Mutating a nanobody against a DUF4065 domain-containing protein

The target was a DUF4065 domain-containing protein from Methanomicrobiales: MTEVDNPGPLQIVYLVKKLSDMSYPQIGRTVIQKMTYLISREGLADYTFSLYHYGPYSGRASSDLDQISASGMVNVEWQGDKGYFISPEQKGIQAIEKLSPSERSEIDRVVERYHEFSAIKLSLIATALYVIDKNNVTDDEELIDVVTSLKPQYAGRVEQILREAEIIPLATVNI

The starting nanobody, numbered sequentially like the target, was: DVQLVESGGGLVQPGGSLRLSCAASESISSKEAMAWYRQGPGEQRELVAVIVLEYITDYADSVKGRFTISRDNAKNMVYLLMSNLRPEDTAVYYCNRFGGTPWGQGTQVTVSS

Modelled complex:
């Protein structure tokens, strides 16, 4: 593996631009990590992920975000009481024109599916998908139990969020 | 409160193996995620491995393929089998519930020629 062949940095810049275009409320470091994981499931963002307290996490993706910020492609701002705010810069907007139409289309599809979920919801969604992919968990109740044990602070919300994201089937509504 | 006591550390040459044990003072649900962490000199504590339901596991990239986490709920034990050890695996190893506190004393693993 060589860093020269990794398209991940430009794909991260594209994620920032697309989320900004869709008026995502706070593009933070957690959101970028989870969106990067979600596109990696589609064969993009060739990073290695492992579980962390906030779901799947890639240290290399974190380092690459720092580098695209240092190179002026995105702005990363810390607002102490609110956390990180990431926005596209003109240099980055120009650079992402190098992405292939296929890469752009696939990232668009992922962001359009998941952009309505908060950082907390994305963290739960990504954790569930990671467990499914890595451990072949297919039973809905088992998946809920596993995600709950990995995210106990959100125990009462796991099932609802997984159904909302269509990771497990929507419950029959009484309305 | 469940007490967790780590053991099995020691001095080992590169390429060697160790098995760490974590004894719990009482029963822990199989649905509760258990984990091994480590902290090297001057480093932050990091997750090494996690297990849920005896068979749902995950590992840090740096140890994947070399380390195996397991648990025996009947004996209130969690294990970490470490193979093909490298100098960078040198650390104090801690057992805990995933995301849990407080921390025990840990067990020192030193990989040195």
């Amino acid at each position: 593996m060589t860093e020269v062949d990794n398209p991940g940095p430009l794909q991260i810049v594209y994620l920032v631009k697309k989320l900004s275009d869709m008026s995502y409320p706070q593009i933070g470091r957690t959101v970028i990590q989870k969106m990067t994981y979600l596109i990696s499931r589609e064969g993009l963002a060739d990073y290695t992920f492992s579980l962390y307290h906030y779901g799947p996490y890639s240290g290399r993706a974190s380092s690459d975000l720092d580098q695209i910020s240092a190179s002026g492609m995105v702005n990363v701002e810390w607002q102490g009481d609110k956390g990180y705010f990431i926005s596209p810069e003109q240099k980055g907007i120009q650079a992402i024109e190098k992405l292939s139409p296929s890469e752009r289309s696939e990232i668009d599809r992922v962001v359009e599916r998941y952009h309505e979920f908060s950082a907390i919801k994305l963290s739960l969604i990504a954790t569930a998908l990671y467990v499914i992919d890595k451990n072949n968990v297919t039973d809905d109740e088992e998946l809920i139990d596993v995600v709950t044990s990995l995210k106990p602070q959100y125990a009462g919300r796991v099932e609802q969020i997984l159904r909302e994201a269509e990771i497990i089937p929507l419950a029959t509504v009484n309305i | 409160d469940v007490q967790l006591v780590e053991s099995g550390g020691g001095l080992v040459q590169p390429g060697g193996s160790l098995r760490l044990s974590c004894a719990a003072s009482e029963s822990i649900s199989s649905k509760e995620a258990m984990a091994w962490y480590r902290q090297g000199p001057g480093e932050q504590r990091e997750l090494v491995a996690v297990i849920v339901l005896e068979y749902i596991t995950d590992y840090a990239d740096s140890v994947k393929g070399r380390f195996t986490i397991s648990r025996d709920n009947a004996k209130n034990m969690v294990y970490l089998l470490m193979s093909n050890l490298r100098p960078e695996d040198t650390a104090v190893y801690y057992c805990n519930r995933f995301g849990g506190t407080p921390w025990g004393q840990g067990t020192q693993v030193t990989v040195s020629s």

All structures and outcomes described here were predicted by a model, and none was measured in the lab.

1. Mutating the binder's Leu53 to Ser, in CDR2, made no real difference to the prediction. Leucine had rested against target Glu142, while serine found no lasting partner. Binder Tyr55 lost its hydrogen bond to Glu142 and binder Lys31 its packing against target Asp145, but binder Phe98 picked up target Tyr52. These shifts may have offset one another. The starting design remained the current lead.

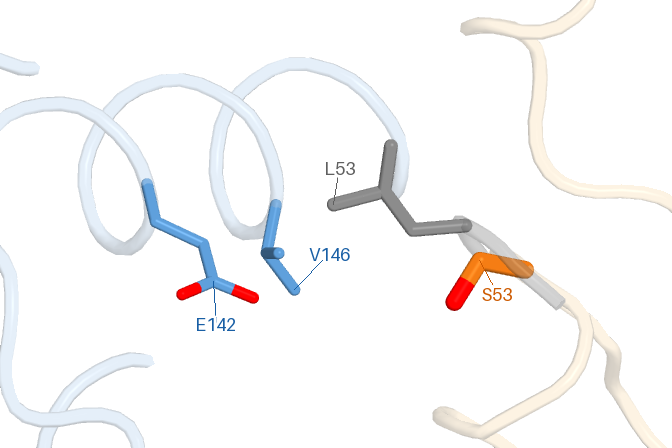
Leu53 to Ser beside target Glu142 and Val146, with the old side chain in gray, the new one in orange and target residues in blue. Only one of the repeated predictions is pictured each time, with dashes for its possible hydrogen bonds; the text counts only contacts that most of the models share.

2. Thr57 to Lys, also in the binder's CDR2, came out level with the current lead in silico. Both side chains only grazed target Asn135, so the added length and positive charge apparently found nothing to engage. Threonine stayed.

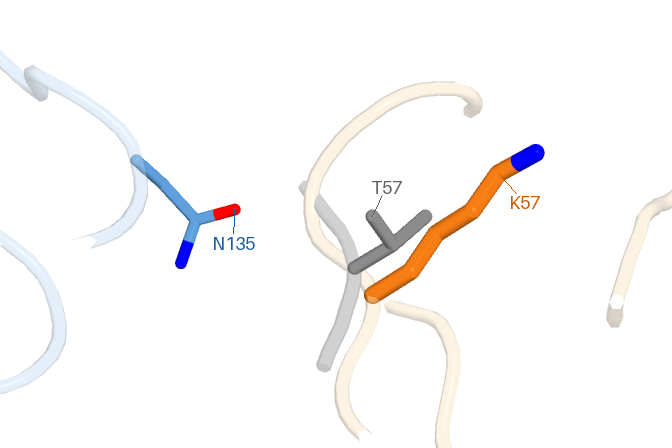
Thr57 to Lys, with target Asn135.

3. This step combined Ala33 to Gly in the binder's CDR1 with Val50 to Met in CDR2, and the pair underperformed in silico. Ala33 had sat against target Ser149, and Val50 had lightly brushed target Leu51 and Leu150. The model could not place the double mutant reliably. Glycine may have loosened the loop, or methionine may have been too long, but the two effects could not be separated. Neither mutation was kept.

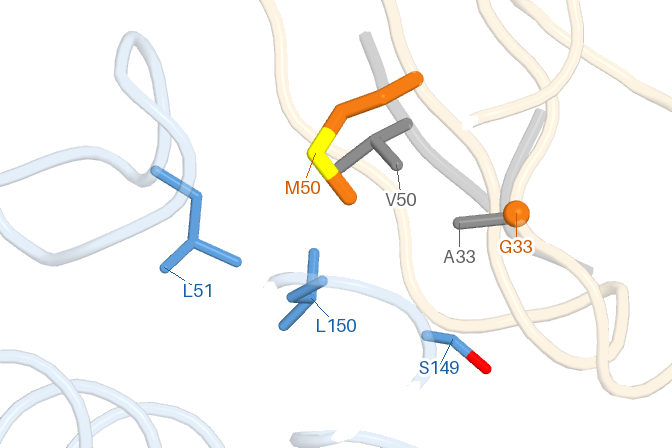
Val50 to Met and Ala33 to Gly, with target Leu51, Ser149 and Leu150.

4. With Glu32 to Asp in CDR1, the nanobody was about as likely to bind as before, by the model. Either acid made only glancing contact with target Ser149, so shortening the side chain while preserving its charge changed little at the interface. The current lead stood.

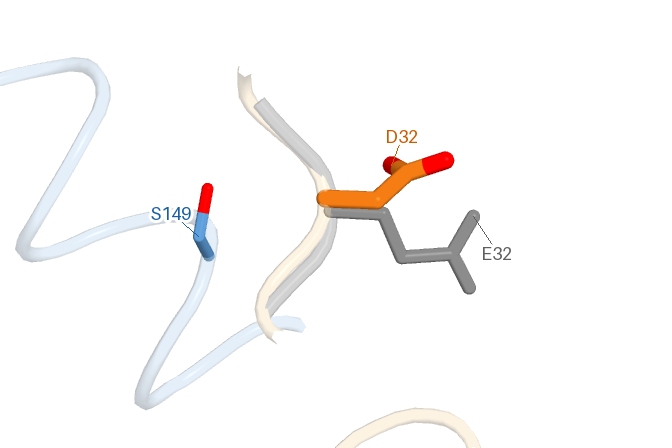
Glu32 to Asp, with target Ser149.

5. Tyr55 to Arg, in the binder's CDR2, was predicted to boost binding. Tyrosine had formed a hydrogen bond to target Glu142, and arginine replaced it with a salt bridge. A long, positively charged side chain probably suited this carboxylate better than a neutral hydroxyl did. Elsewhere, binder Phe98 gained contact with target Tyr52. This variant became the current lead.

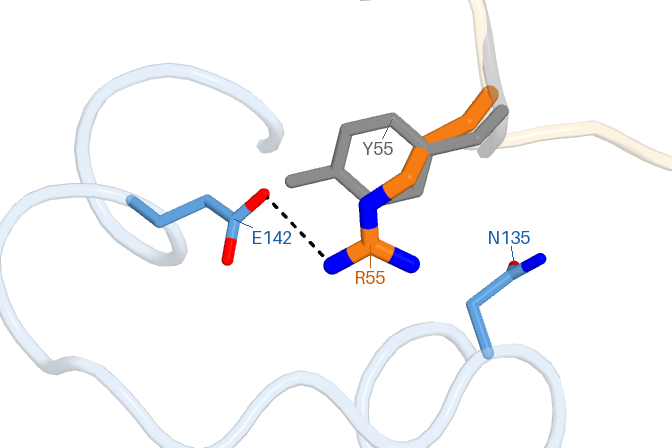
Tyr55 to Arg, with target Asn135 and Glu142.

6. Ile56 to Ser in CDR2 and Phe98 to His in CDR3 together left the binder far behind in the prediction. Ile56 had lain against target Asn135 and Val146, and Phe98 against target Tyr52, His53 and Leu150. After the change, the model found no dependable binding arrangement. Making two hydrophobic contact residues polar at once was the likely cause, though the share of each was unknown. Both mutations were dropped.

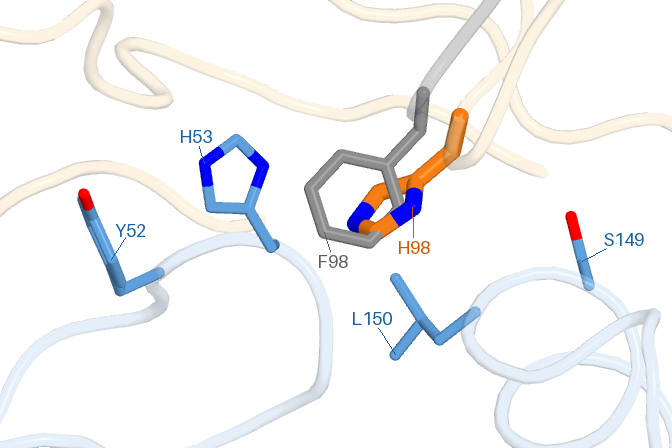
Phe98 to His, with target Tyr52, His53, Ser149 and Leu150.

7. Changing the binder's Tyr59 to His, in CDR2, left predicted binding essentially unchanged. Tyrosine had only just reached target Ser50, and histidine made no consistent contact, which suggested a position with little to lose. Tyrosine was retained.

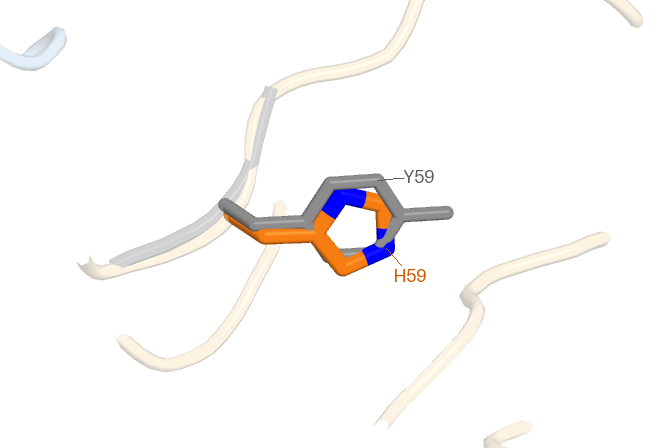
Tyr59 to His, with no target residue near enough to be drawn.

8. Gly99 to Tyr, in the binder's CDR3, finished about even with the current lead in the prediction. Glycine had merely skimmed target His53. Tyrosine lay against target His53, Leu150 and Pro152 and formed hydrogen bonds to the backbones of the first two. However, the neighboring binder Phe98 lost target Tyr52. That trade may have cancelled the benefit, although the contacts did not fully explain the flat result. Glycine stayed.

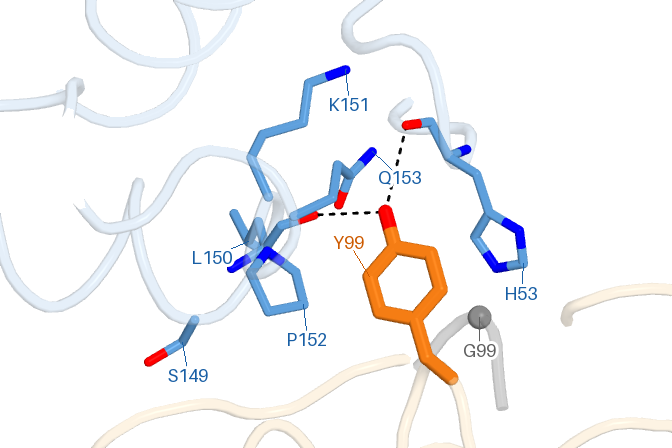
Gly99 to Tyr, with target residues including His53, Leu150 and Pro152.

9. Phe98 to Trp, in the binder's CDR3, outperformed the current lead in silico. Tryptophan preserved the contacts with target Tyr52, His53 and Leu150 and added a hydrogen bond to the Leu150 backbone. Binder Tyr37 also gained a hydrogen bond to target His53. The indole probably suited this spot because it offers both a broad aromatic face and an NH donor, which a phenyl ring lacks. The current lead now carried Arg55 and Trp98.

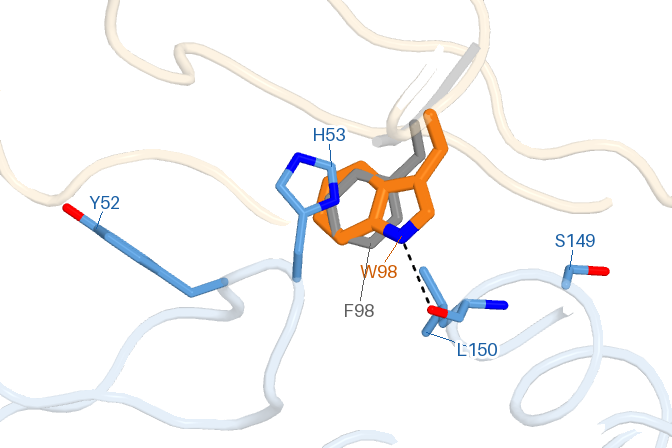
Phe98 to Trp, with target Tyr52, His53, Ser149 and Leu150.

10. Asp58 to Glu, in the binder's CDR2, was expected to reduce affinity. Both acids lay against target Leu51 and Tyr130 and hydrogen-bonded to Tyr130, but only aspartate also bonded to the Leu51 backbone. The hydrogen bonds that binder Arg55 and Thr57 made to target Asn135 in the current lead disappeared too. One extra methylene seemed enough to push this stretch of the loop out of alignment, so aspartate was kept.

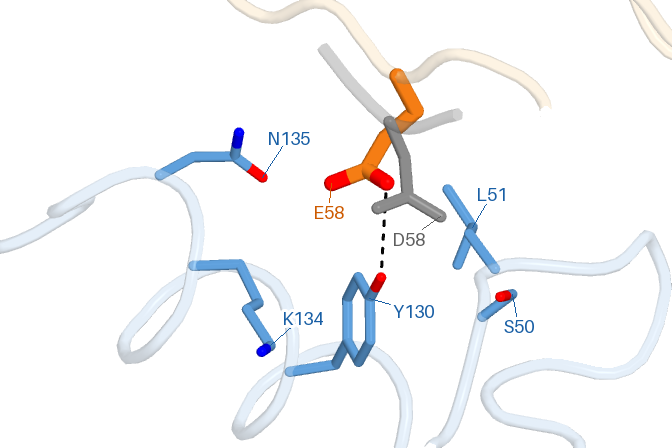
Asp58 to Glu, with target Ser50, Leu51, Tyr130, Lys134 and Asn135.

11. Lys31 to Trp in CDR1 made the nanobody much less likely to bind, by the model. Lysine had lain along target Asp145 and formed a salt bridge with it, while its backbone hydrogen-bonded to target Ser149. Tryptophan held none of these contacts. Binder Glu32 gained a hydrogen bond to Ser149, but binder Tyr37 lost its bond to target His53. A bulky neutral ring was apparently a poor substitute for a charge partner on this helix, and the mutation was discarded.

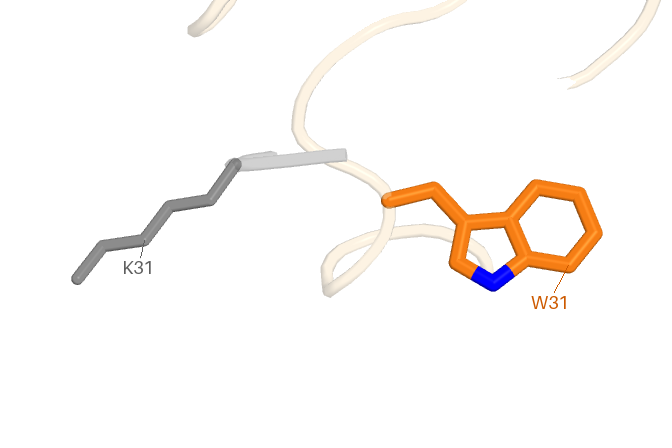
Lys31 to Trp, with the old binder overlaid on the new pose and no target residue near enough to be drawn.

12. Mutating the binder's Val52 to Tyr, in CDR2, was predicted to diminish binding sharply. Valine had nestled against target Val146 and Leu150. Tyrosine kept Val146 but met target Asp145 and Ser149 in place of Leu150. Binder Ile56 gained contact with target Glu142, while binder Tyr37 and Trp98 both lost target His53. The large ring probably shifted the nanobody on the helix, disturbing contacts beyond its own site. Valine remained.

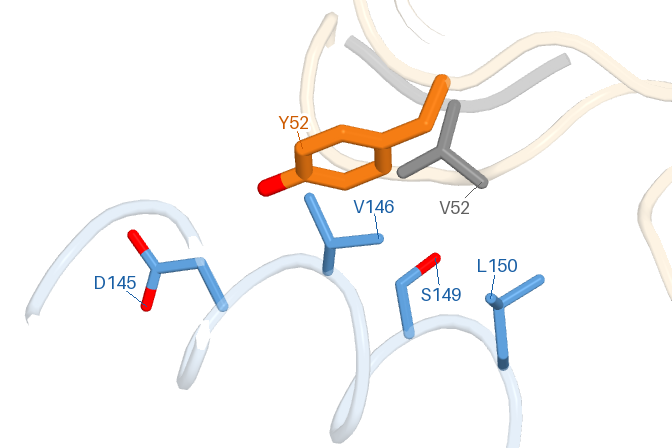
Val52 to Tyr, with target Asp145, Val146, Ser149 and Leu150.

13. A binder carrying Asp58 to Gly in CDR2 and Trp98 to Phe in CDR3 underperformed by a wide margin in silico. Glycine gave up all of aspartate's contacts with target Leu51 and Tyr130. Phenylalanine still touched target His53 and Leu150, but lacked target Tyr52 and the backbone hydrogen bond. Binder Tyr37, Leu53 and Arg55 also lost contacts, although binder Ala33 gained one with target Ser149. Step 9 suggested that reverting to phenylalanine explained part of the drop, but the glycine was never tested alone. Neither mutation was carried forward.

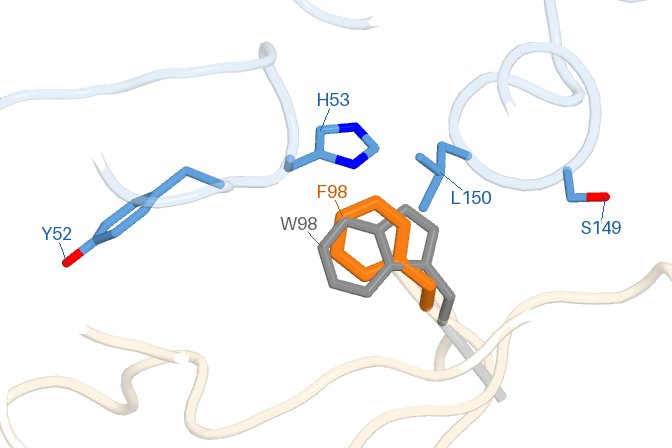
Trp98 to Phe, with target Tyr52, His53, Ser149 and Leu150.

14. Arg55 to Lys, in the binder's CDR2, came out behind in the prediction. Arginine had made both a salt bridge to target Glu142 and a hydrogen bond to the backbone of target Asn135, whereas lysine only brushed Asn135. Positive charge alone therefore seemed insufficient, and the reach and multiple donors of the guanidinium group probably mattered. Arginine stayed.

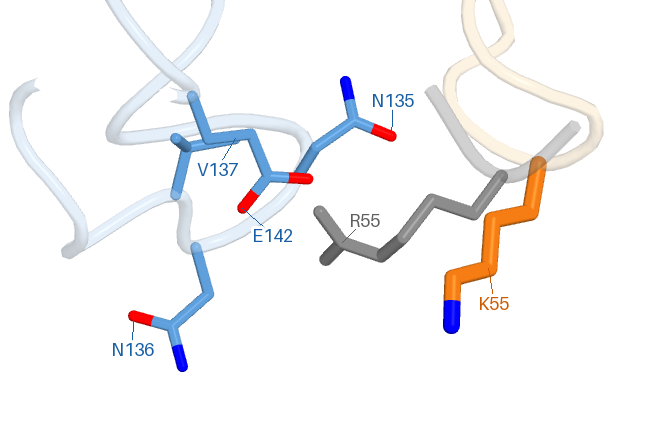
Arg55 to Lys, with target Asn135, Asn136, Val137 and Glu142.

15. With Thr57 to Tyr in CDR2, the nanobody was less likely to bind, by the model. Threonine had hydrogen-bonded through its backbone to target Asn135, while tyrosine instead spread over target Val131, Asn135 and Val146. Binder Ile56 gained a backbone hydrogen bond to Asn135 but lost its packing against Asn135 and Val146. The ring appeared to have displaced a neighbor that fitted this patch better, and the mutation was not kept.

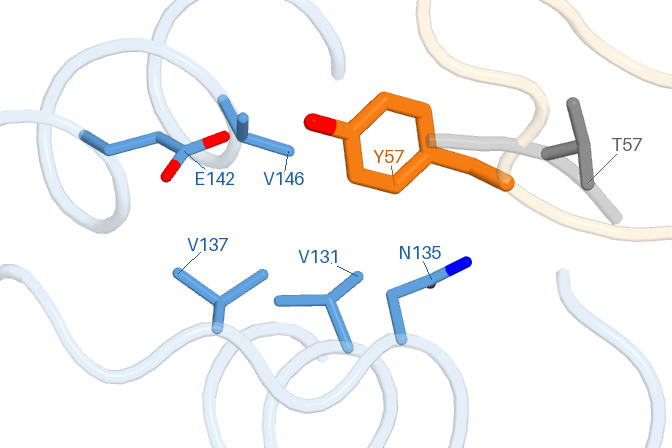
Thr57 to Tyr, with target Val131, Asn135, Val137, Glu142 and Val146.

16. Ser30 to Arg in the binder's CDR1, together with Ile56 to Val in CDR2, was expected to enhance affinity. Position 30 had no stable contact with the target before or after. Valine preserved isoleucine's contacts with target Asn135 and Val146 and added target Val131, while binder Tyr37 lost its hydrogen bond to target His53. The smaller side chain may have seated better, or arginine may have helped through longer-range electrostatics, but neither was tested separately. Both were kept in the current lead.

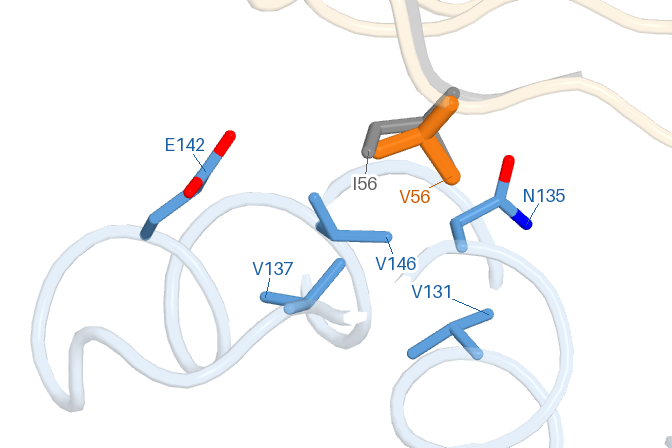
Ile56 to Val, with target Val131, Asn135, Val137, Glu142 and Val146.

The best design overall came from step 16 and finished far ahead of the starting nanobody in the prediction, with moderate confidence in its modelled interface. It carried Ser30 to Arg, Tyr55 to Arg, Ile56 to Val and Phe98 to Trp.

Its sequence was: DVQLVESGGGLVQPGGSLRLSCAASESISRKEAMAWYRQGPGEQRELVAVIVLERVTDYADSVKGRFTISRDNAKNMVYLLMSNLRPEDTAVYYCNRWGGTPWGQGTQVTVSS

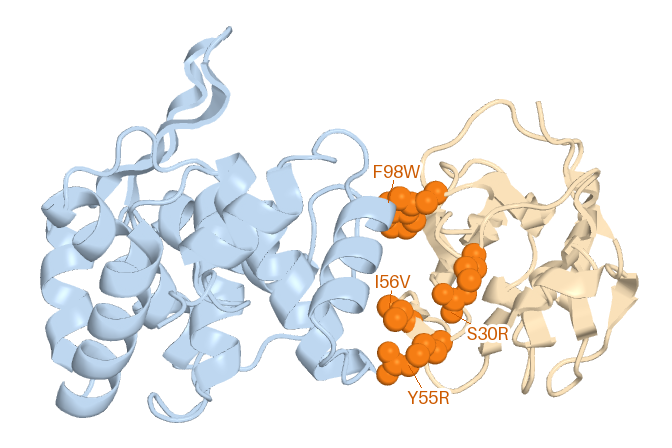
The whole final complex, with the target in pale blue, the binder in pale orange and the side chains that differ from the start as orange spheres.

Against this target, the predictions favored a snug hydrophobic center with precisely placed polar residues around it. In the center, compact nonpolar side chains suited binder positions 52 and 56, with Val52 against target Val146, Ser149 and Leu150, and Val56 against target Val131, Asn135 and Val146. Binder position 98 did best with tryptophan, a large aromatic that covered target Tyr52, His53 and Leu150 while donating a hydrogen bond to the backbone.

Around that center, the model favored basic partners for two acids on a target helix: binder Lys31 for Asp145 and binder Arg55 for Glu142. It also preferred a short acid at binder position 58, bridging target Leu51 and Tyr130, and a CDR2 geometry that let binder Arg55 and Thr57 hydrogen-bond to target Asn135.

The predictions argued against bulky aromatics at binder positions 31, 52 and 57, and against making 56 and 98 polar together. Even charge-preserving swaps at 55 and 58 lowered predicted binding, so shape seemed to count alongside charge. The mutations tried at binder positions 32, 53, 59 and 99 changed little, and extra contacts brought no predicted gain when a neighboring residue lost its own.